# Substitutions in a nanobody against a flavodoxin-like protein

The target was a flavodoxin-like domain-containing protein from unclassified Chloroflexota.

Target sequence: MSMSNKILVTYASRTGATAGVAEAIAKTLAENGAEVDVYPMQEVFNLTPYHAVIAGSAVQNRQWLPEAMQFIRTHQTELNRKPFAMFLCA

Starting nanobody, numbered sequentially rather than by an antibody scheme: EVKLVESGGGLVQPGGSLRLSCAASGSISSFFAVGWYRQTPGKQRDLVADITSLGIISYGDSVKGRFTISRDNTKNTVYLQMNSLKPEDTAVYYCYGRTFSTDKYWGQGTQVTVSS

Predicted complex (target, then binder):
């Protein structure tokens, strides 16, 4: 294997439901051979180590949590250059 | 209140090994992730290793390959096996737990000193 397949699964959660979904996604990826980290968005400082990013947020009043919007804004340049997927939990 | 209690710290020569244990009040399965951070004076706490409730493990780059984290749900304990210790590993090691609602709980810390 000549290429890292490290994936970040990151989340913004208030009740824990989104954290649980993030872990389930990460577990499935790991079972399929990916190296994966799972962290809340507040603990992610840079995206350099990751080939791909999966980001999810709880929904409040039909909107992503403020910390998820801030994560997207802060990392917009790197996210535009990497495989990037989003999920939401109501 | 949840409490985390570390044990196993001490003084060891370079190249040696130590095993840290962290016992949790209540079930460690109530934490989303449990693990270890370390801190040298004047610096921020750095991730050493953590393990999630479904067994996803992350290591800090400087310890990968030398340290192994594990958990024993029946003993309500998380372990850190530290091999090939270097002077740079000298720090206070904190057990921590993060809940599904992202609350963090910290132990009191245990000193690890690697010196000849």
């Amino acid at each position: 294997m000549s290429m890292s397949n490290k994936i970040l699964v990151t989340y913004a959660s208030r009740t824990g439901a989104t954290a649980g979904v993030a872990e389930a996604i990460a577990k499935t990826l790991a079972e399929n051979g990916a190296e994966v980290d799972v962290y809340p968005m507040q603990e992610v400082f840079n995206l350099t180590p990751y080939h791909a990013v999966i980001a999810g947020s709880a929904v409040q009043n039909r909107q992503w949590l403020p910390e998820a919007m801030q994560f997207i804004r802060t990392h917009q340049t790197e996210l535009n250059r990497k495989p990037f997927a989003m999920f939401l939990c109501a | 209140e949840v409490k985390l209690v570390e044990s196993g710290g001490g003084l060891v020569q370079p190249g040696g090994s130590l095993r840290l244990s962290c016992a949790a009040s209540g079930s460690i399965s109530s934490f989303f992730a449990v693990g270890w951070y370390r801190q040298t004076p004047g610096k921020q706490r750095d991730l050493v290793a953590d393990i999630t409730s479904l067994g996803i493990i992350s290591y800090g780059d400087s310890v990968k390959g030398r340290f192994t984290i594990s958990r024993d749900n029946t003993k309500n304990t998380v372990y850190l096996q530290m091999n090939s210790l270097k002077p740079e590993d000298t720090a206070v090691y904190y057990c921590y737990g993060r809940t599904f609602s992202t609350d963090k709980y910290w132990g009191q810390g245990t000193q690890v000193t690697v010196s000849s």

All structures and binding outcomes were computed predictions, not measurements.

## Step 1: threonine 102 to isoleucine

The binder's Thr102 lay in CDR3, the third binding loop, with unknown contacts because the starting design could not be placed reliably. Predicted binding was reduced. The variant also lacked a dependable pose, leaving the loss unexplained.

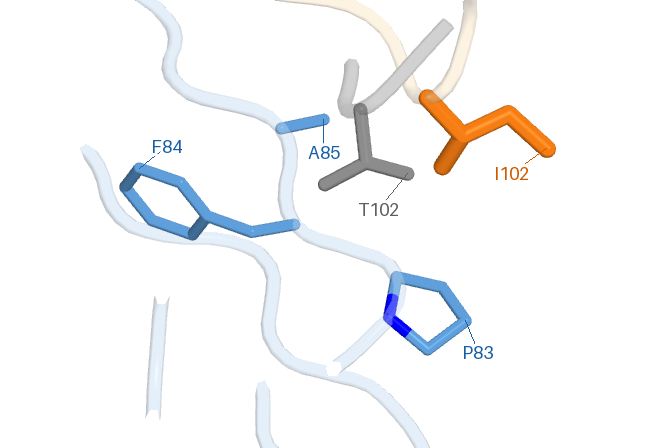
Threonine 102 (gray, superposed) to isoleucine (orange), with target Pro83, Phe84 and Ala85 (blue). Each close-up shows one of several predicted models, with close polar atoms joined by dashes; the text goes by what most predictions agree on, which may be fewer bonds.

## Step 2: phenylalanine 32 to tryptophan, isoleucine 57 to leucine, arginine 98 to tryptophan

These binder positions, one in each loop, had no established partners. The variant ranked lower. Two large indole rings had not settled its placement, and the starting design remained the running best.

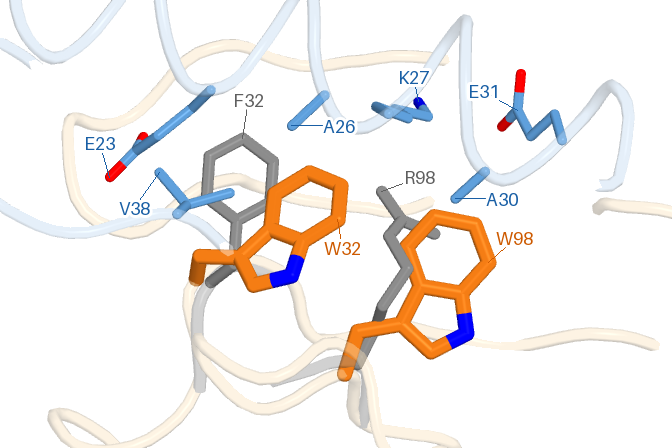
Tryptophan substitutions at 32 and 98, with the old binder superposed, near target Glu23, Lys27 and Val38.

## Step 3: phenylalanine 32 to methionine

In CDR1, a rigid ring with no known contacts gave way to a flexible, nonpolar chain. Predicted binding was improved, and the substitution was kept. Met32 rested against target Tyr11, Ala19 and Glu23 in a now credible pose, perhaps fitting a space that suited rings poorly.

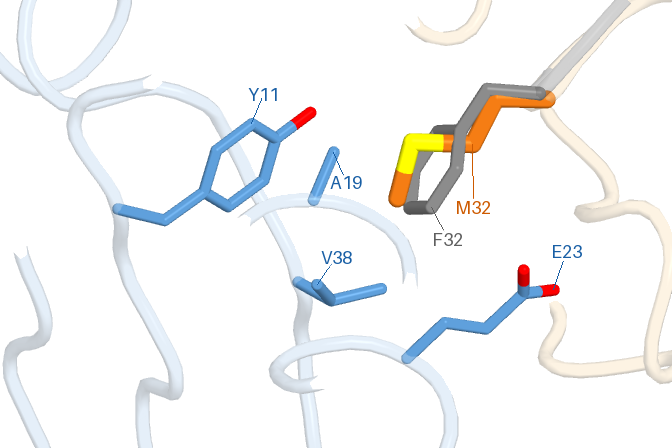
Phenylalanine 32 to methionine, with target Tyr11, Ala19 and Glu23.

## Step 4: phenylalanine 100 to tyrosine, serine 101 to glutamate, threonine 102 to aspartate

In CDR3, Phe100 lay against target Ala19 and Gly20, while binder Ser101 and Thr102 skimmed the target loop from Ser13 to Gly16. A large predicted gain made this variant the running best.

Tyr100 extended its packing to target Gly16 and Glu23 and hydrogen-bonded to the latter, which lost a bond from binder Ser53. Glu101 met target Thr15, and Asp102 met target Pro40, although near the like-charged Glu43. The tyrosine hydroxyl, a good donor for a carboxylate, plausibly helped, but no substitution was isolated.

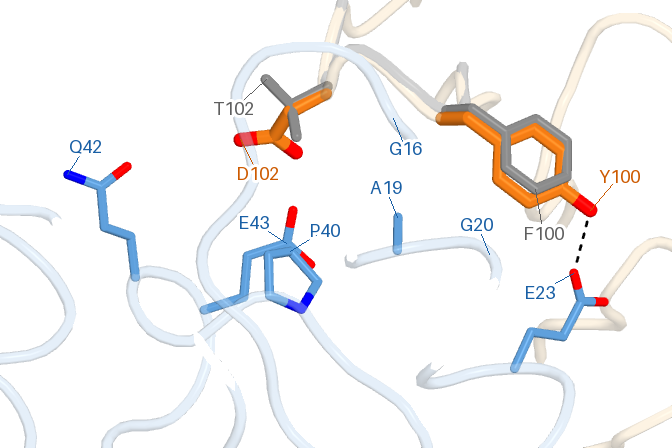
Phenylalanine 100 to tyrosine and threonine 102 to aspartate, with target Gly20, Glu23, Pro40 and Glu43.

## Step 5: serine 53 to aspartate, leucine 54 to tryptophan, tyrosine 96 to glutamine

The CDR2 backbone at Ser53 and Leu54 hydrogen-bonded to target Glu23 and Lys27, and CDR3's Tyr96 bonded to target Glu43. The variant ranked far lower. No reliable pose remained; an acid beside target Glu23 or excess bulk could have contributed.

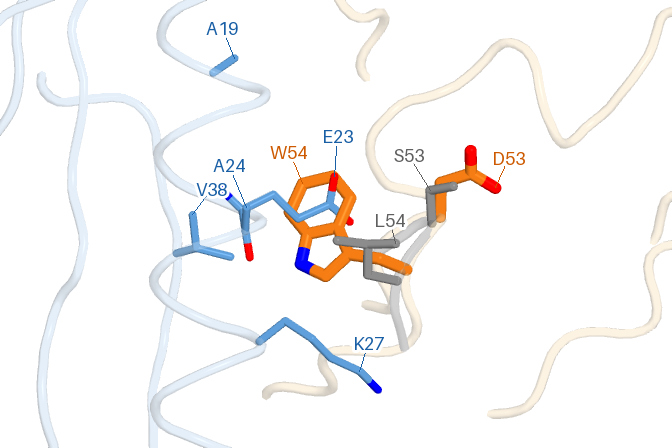
Serine 53 to aspartate and leucine 54 to tryptophan, overlaid on the earlier pose by target Glu23 and Lys27.

## Step 6: leucine 54 to glutamine, serine 58 to lysine, tyrosine 100 to glutamate

Binder Leu54 and Tyr100 both pressed against target Glu23, and CDR2's Ser58 hydrogen-bonded to target Asp37 and Tyr39. Predicted binding was greatly reduced. The nanobody could no longer be placed, possibly in part because a carboxylate had replaced a donor to target Glu23.

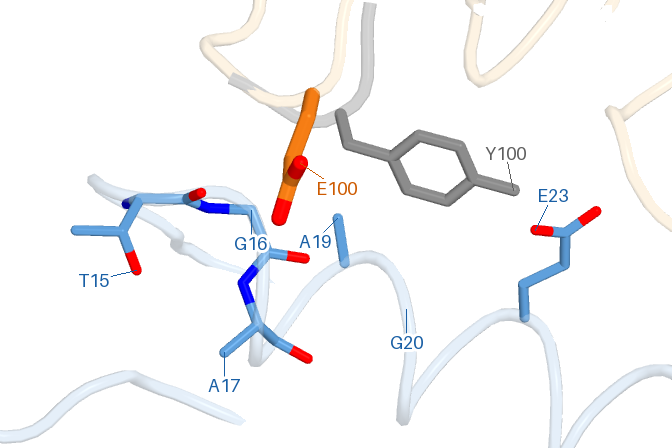
Tyrosine 100 to glutamate, overlaid on the earlier pose by target Ala19, Gly20 and Glu23.

## Step 7: leucine 54 to isoleucine

Binder Leu54 held target Glu23 and Lys27, a helical turn apart, through packing and backbone hydrogen bonds. Its isomer produced a large predicted loss.

Ile54 kept the packing but lost both bonds. Binder Thr52 and Ile56 also lost packing against that helix, although Ser53 gained a bond to it. The loop apparently depended on leucine's particular shape, which branching nearer the backbone did not reproduce.

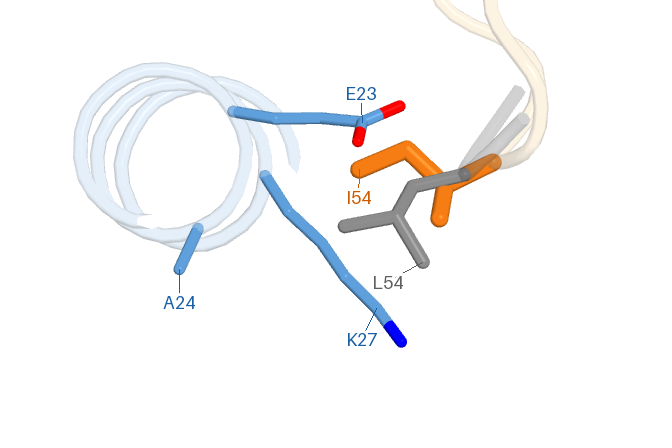
Leucine 54 to isoleucine, with target Glu23, Ala24 and Lys27.

## Step 8: alanine 33 to asparagine, leucine 54 to serine, arginine 98 to tyrosine

CDR1's Ala33 had no steady partner, and Leu54 lay on the target helix. CDR3's Arg98 contacted target Tyr11 and Pro40 and formed a salt bridge with Glu43. The modelled interface deteriorated sharply.

Asn33, Ser54 and Tyr98 hydrogen-bonded to target Tyr11, Glu23 and Glu43, respectively. These bonds seemingly could not offset losses that included the salt bridge and position 54's hold on target Lys27.

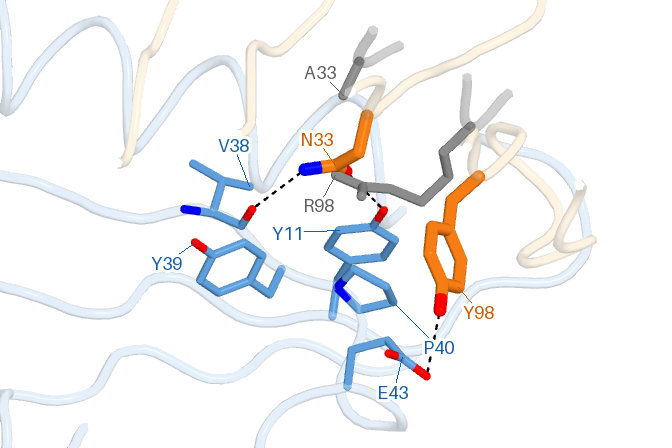
Alanine 33 to asparagine and arginine 98 to tyrosine, with target Tyr11, Val38 and Glu43.

## Step 9: isoleucine 57 to leucine

CDR2's Ile57 only grazed target Val36. Predicted binding was essentially unchanged, and isoleucine stayed. Leucine made the same marginal contact, which probably explained the tolerance.

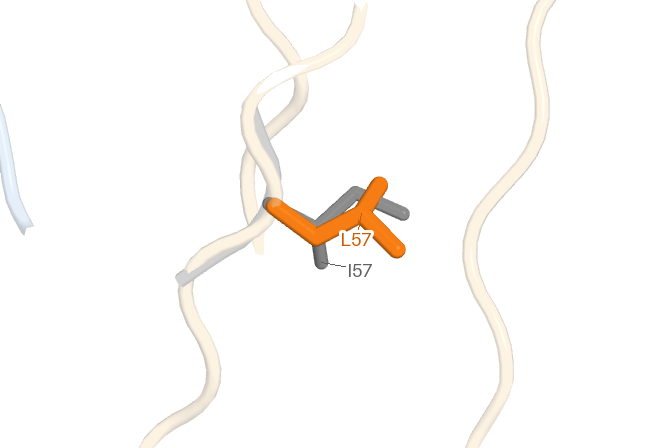
Isoleucine 57 to leucine, with no target residue near enough to draw.

## Step 10: methionine 32 to histidine, leucine 54 to tyrosine, serine 58 to methionine

Binder Met32 and Leu54 both touched target Glu23, while Ser58 bonded to target Asp37 and Tyr39. The variant was predicted to bind far more weakly. Without a trustworthy pose, the loss could not be traced to any one substitution.

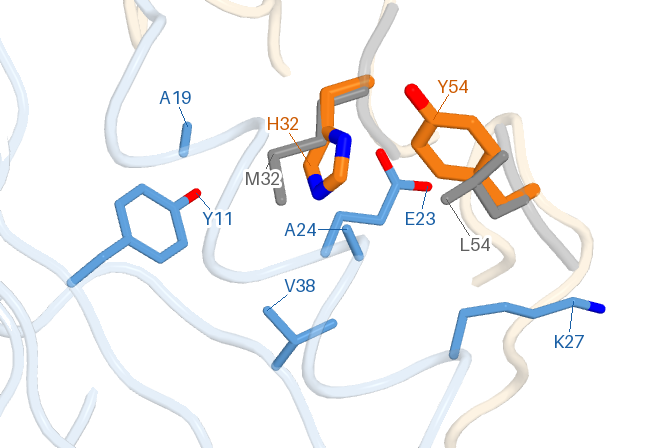
Methionine 32 to histidine and leucine 54 to tyrosine, overlaid on the earlier pose by target Tyr11, Glu23 and Lys27.

## Step 11: serine 53 to alanine, tyrosine 96 to arginine, tyrosine 100 to asparagine

The binder's Ser53 backbone and Tyr100 bonded to target Glu23, and its Tyr96 to target Glu43. Predicted binding fell steeply. Placement became uncertain, conceivably because asparagine could not cover the helix as a ring had.

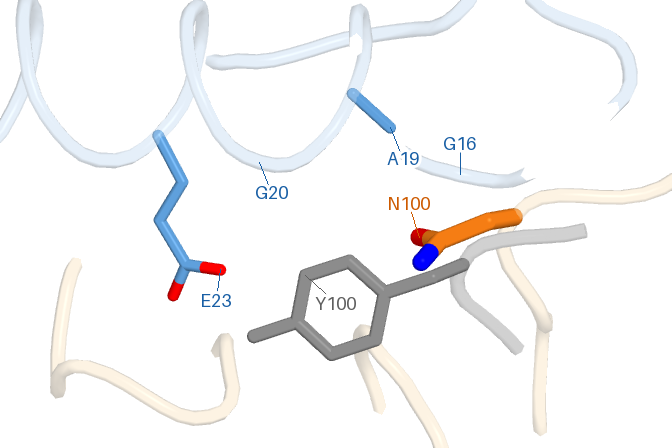
Tyrosine 100 to asparagine, with target Gly16, Ala19, Gly20 and Glu23.

## Step 12: isoleucine 56 to alanine, arginine 98 to leucine, aspartate 102 to leucine

CDR2's Ile56 nestled among target Ala26, Lys27 and Val38; binder Arg98 and Asp102 both touched target Pro40. This combination ranked far lower. It had no dependable pose, perhaps because nonpolar bulk at 56 and a salt bridge from 98 were removed together.

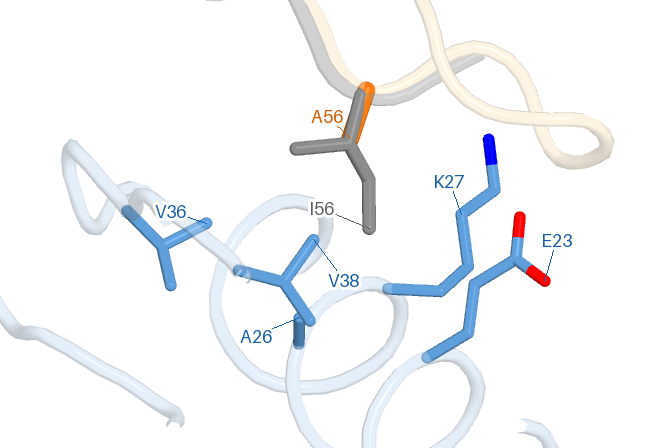
Isoleucine 56 to alanine, overlaid on the earlier pose by target Ala26, Lys27 and Val38.

## Step 13: aspartate 50 to glutamate, glycine 55 to aspartate, tyrosine 96 to arginine

In CDR2, Asp50 bonded to target Tyr39, while binder Gly55 had no steady contact. CDR3's Tyr96 bonded to target Glu43. The modelled interface improved, and all three substitutions entered the running best.

Arg96 took over the salt bridge to target Glu43 from binder Arg98. Glu50 merely brushed target Val38 and Tyr39, and Asp55 target Lys27. The binder also gained packing from framework Leu47 and a hydrogen bond from Ser53. The new charge pairing may have helped, but its share could not be separated.

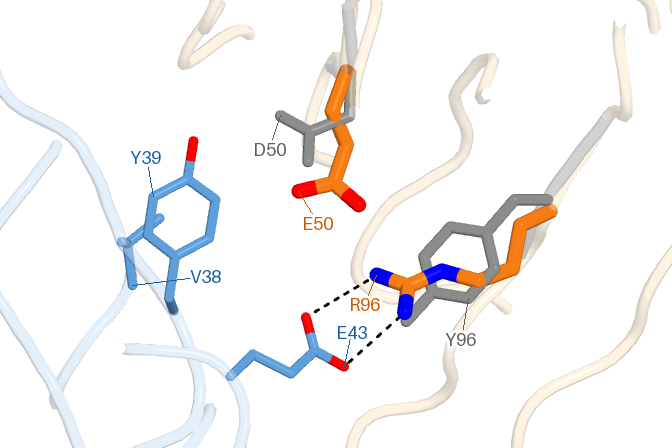
Aspartate 50 to glutamate and tyrosine 96 to arginine, with target Val38, Tyr39 and Glu43.

## Step 14: leucine 54 to tyrosine, isoleucine 57 to phenylalanine, glutamate 101 to serine

Binder Leu54 gripped the target helix, Ile57 was peripheral, and Glu101 leaned on target Thr15. The result was a predicted loss. Tyr54 reached target Ala24 but lost the backbone bond to Lys27, and binder Ser101 made only glancing contacts; either change could have mattered.

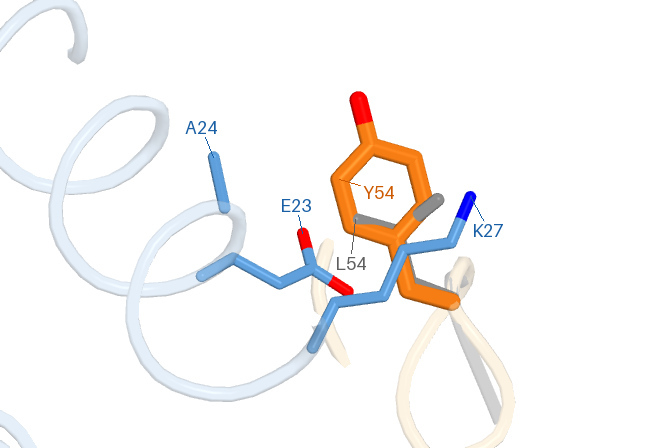
Leucine 54 to tyrosine, with target Glu23, Ala24 and Lys27.

## Step 15: aspartate 102 to glutamate

Binder Asp102 sat near the negative charge of target Glu43. The longer acid ranked about level and was not retained. It reached target Tyr11, Pro40 and the Ser13 backbone, but binder Leu47 and Arg98 lost packing, possibly cancelling the benefit.

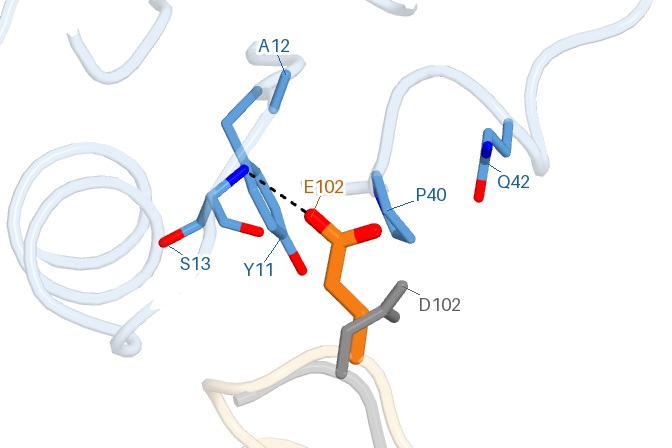
Aspartate 102 to glutamate, with target Tyr11, Ser13 and Pro40.

## Step 16: glutamate 101 to lysine

Binder Glu101 rested on target Thr15. Reversing its charge left predicted binding about the same, so glutamate stayed. Lysine packed likewise, suggesting that charge mattered little here.

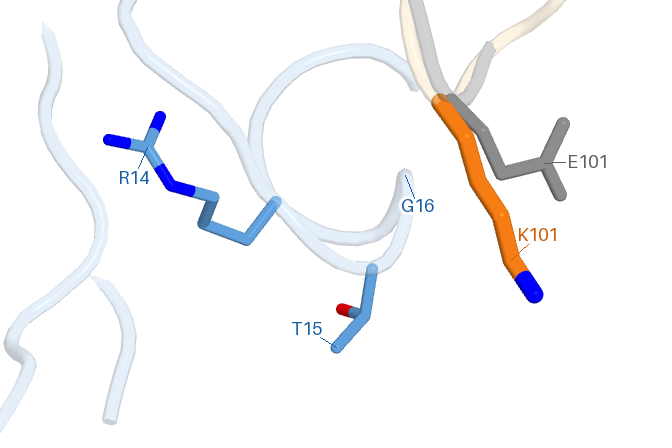
Glutamate 101 to lysine, with target Arg14, Thr15 and Gly16.

## Step 17: serine 53 to asparagine

Binder Ser53 bonded to target Glu23 through both backbone and hydroxyl. The ranking hardly moved, and serine was kept. Asparagine preserved only the backbone bond, implying that the hydroxyl was dispensable.

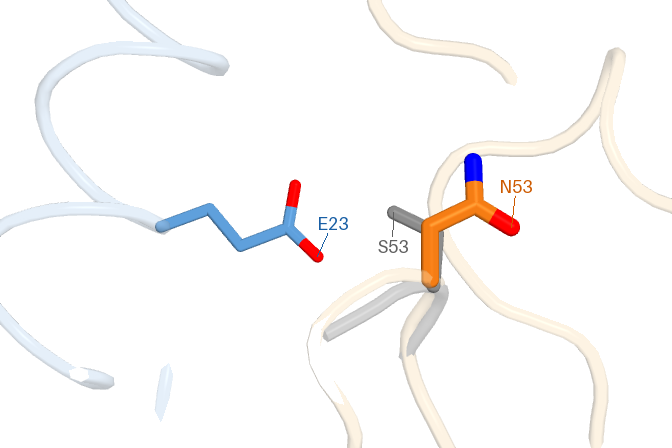
Serine 53 to asparagine, with target Glu23.

## Step 18: glutamate 50 to glutamine, threonine 52 to leucine, serine 58 to tyrosine

Within CDR2, Glu50 made little contact, whereas Thr52 and Ser58 hydrogen-bonded to target Glu23 and Asp37, respectively. A large predicted loss followed.

Both bonds vanished, as did salt bridges from binder Lys64 and Lys104 to target Glu35 and Glu43, although binder Arg98 regained its own. Bulky replacements for small hydroxyl-bearing residues may have shifted the nanobody.

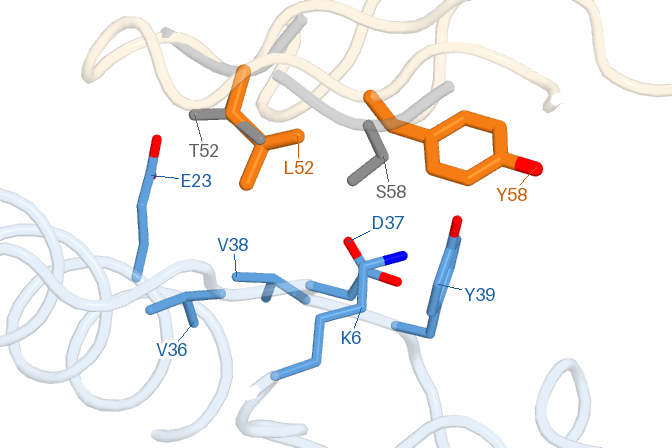
Threonine 52 to leucine and serine 58 to tyrosine, with target Glu23, Asp37 and Val38.

## Step 19: serine 53 to lysine

Binder Ser53 still engaged target Glu23 by backbone and side chain. Predicted binding was effectively unchanged, and the running best stood. Despite its complementary charge, lysine made only the backbone bond, apparently the contact that counted.

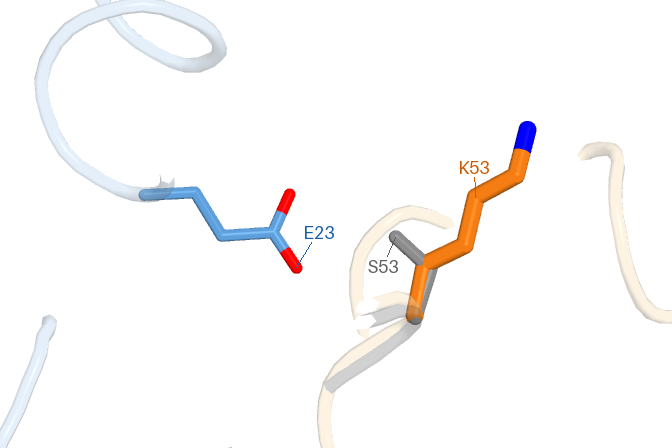
Serine 53 to lysine, with target Glu23.

## The resulting design

The best design came from step 13 and ranked far above the start, with a confidently modelled interface. It carried Met32, Glu50, Asp55, Arg96, Tyr100, Glu101 and Asp102.

Final sequence: EVKLVESGGGLVQPGGSLRLSCAASGSISSFMAVGWYRQTPGKQRDLVAEITSLDIISYGDSVKGRFTISRDNTKNTVYLQMNSLKPEDTAVYYCRGRTYEDDKYWGQGTQVTVSS

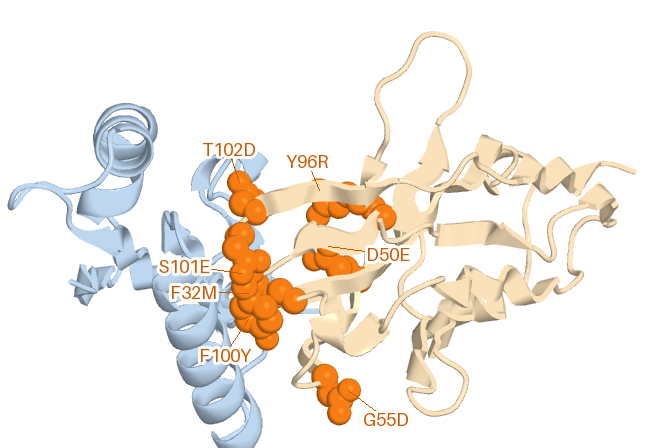
The final complex, with the target pale blue, the binder pale orange and substituted side chains as orange spheres.

## What the predictions favored

The predictions favored a binder that surrounded target Glu23 and its helix, with flexible methionine at 32, leucine at 54, nonpolar bulk at 56 and tyrosine at 100. Small hydrogen-bond donors at 52 and 58 suited target Glu23 and Asp37. Positive side chains at 96 and 104 paired with target Glu43, while binder Arg98 held target Tyr11 and Pro40. Of these preferences, only those at 32 and 54 rested on single substitutions.

Binder positions 53, 57 and 101 tolerated the single changes tried, and 102 accepted either acid. The predictions disfavored every variant that replaced Leu54, along with combinations that enlarged 52 or 58, removed Arg98 or stripped the ring from 100. Extra contacts were no assurance of a predicted gain when established ones were lost.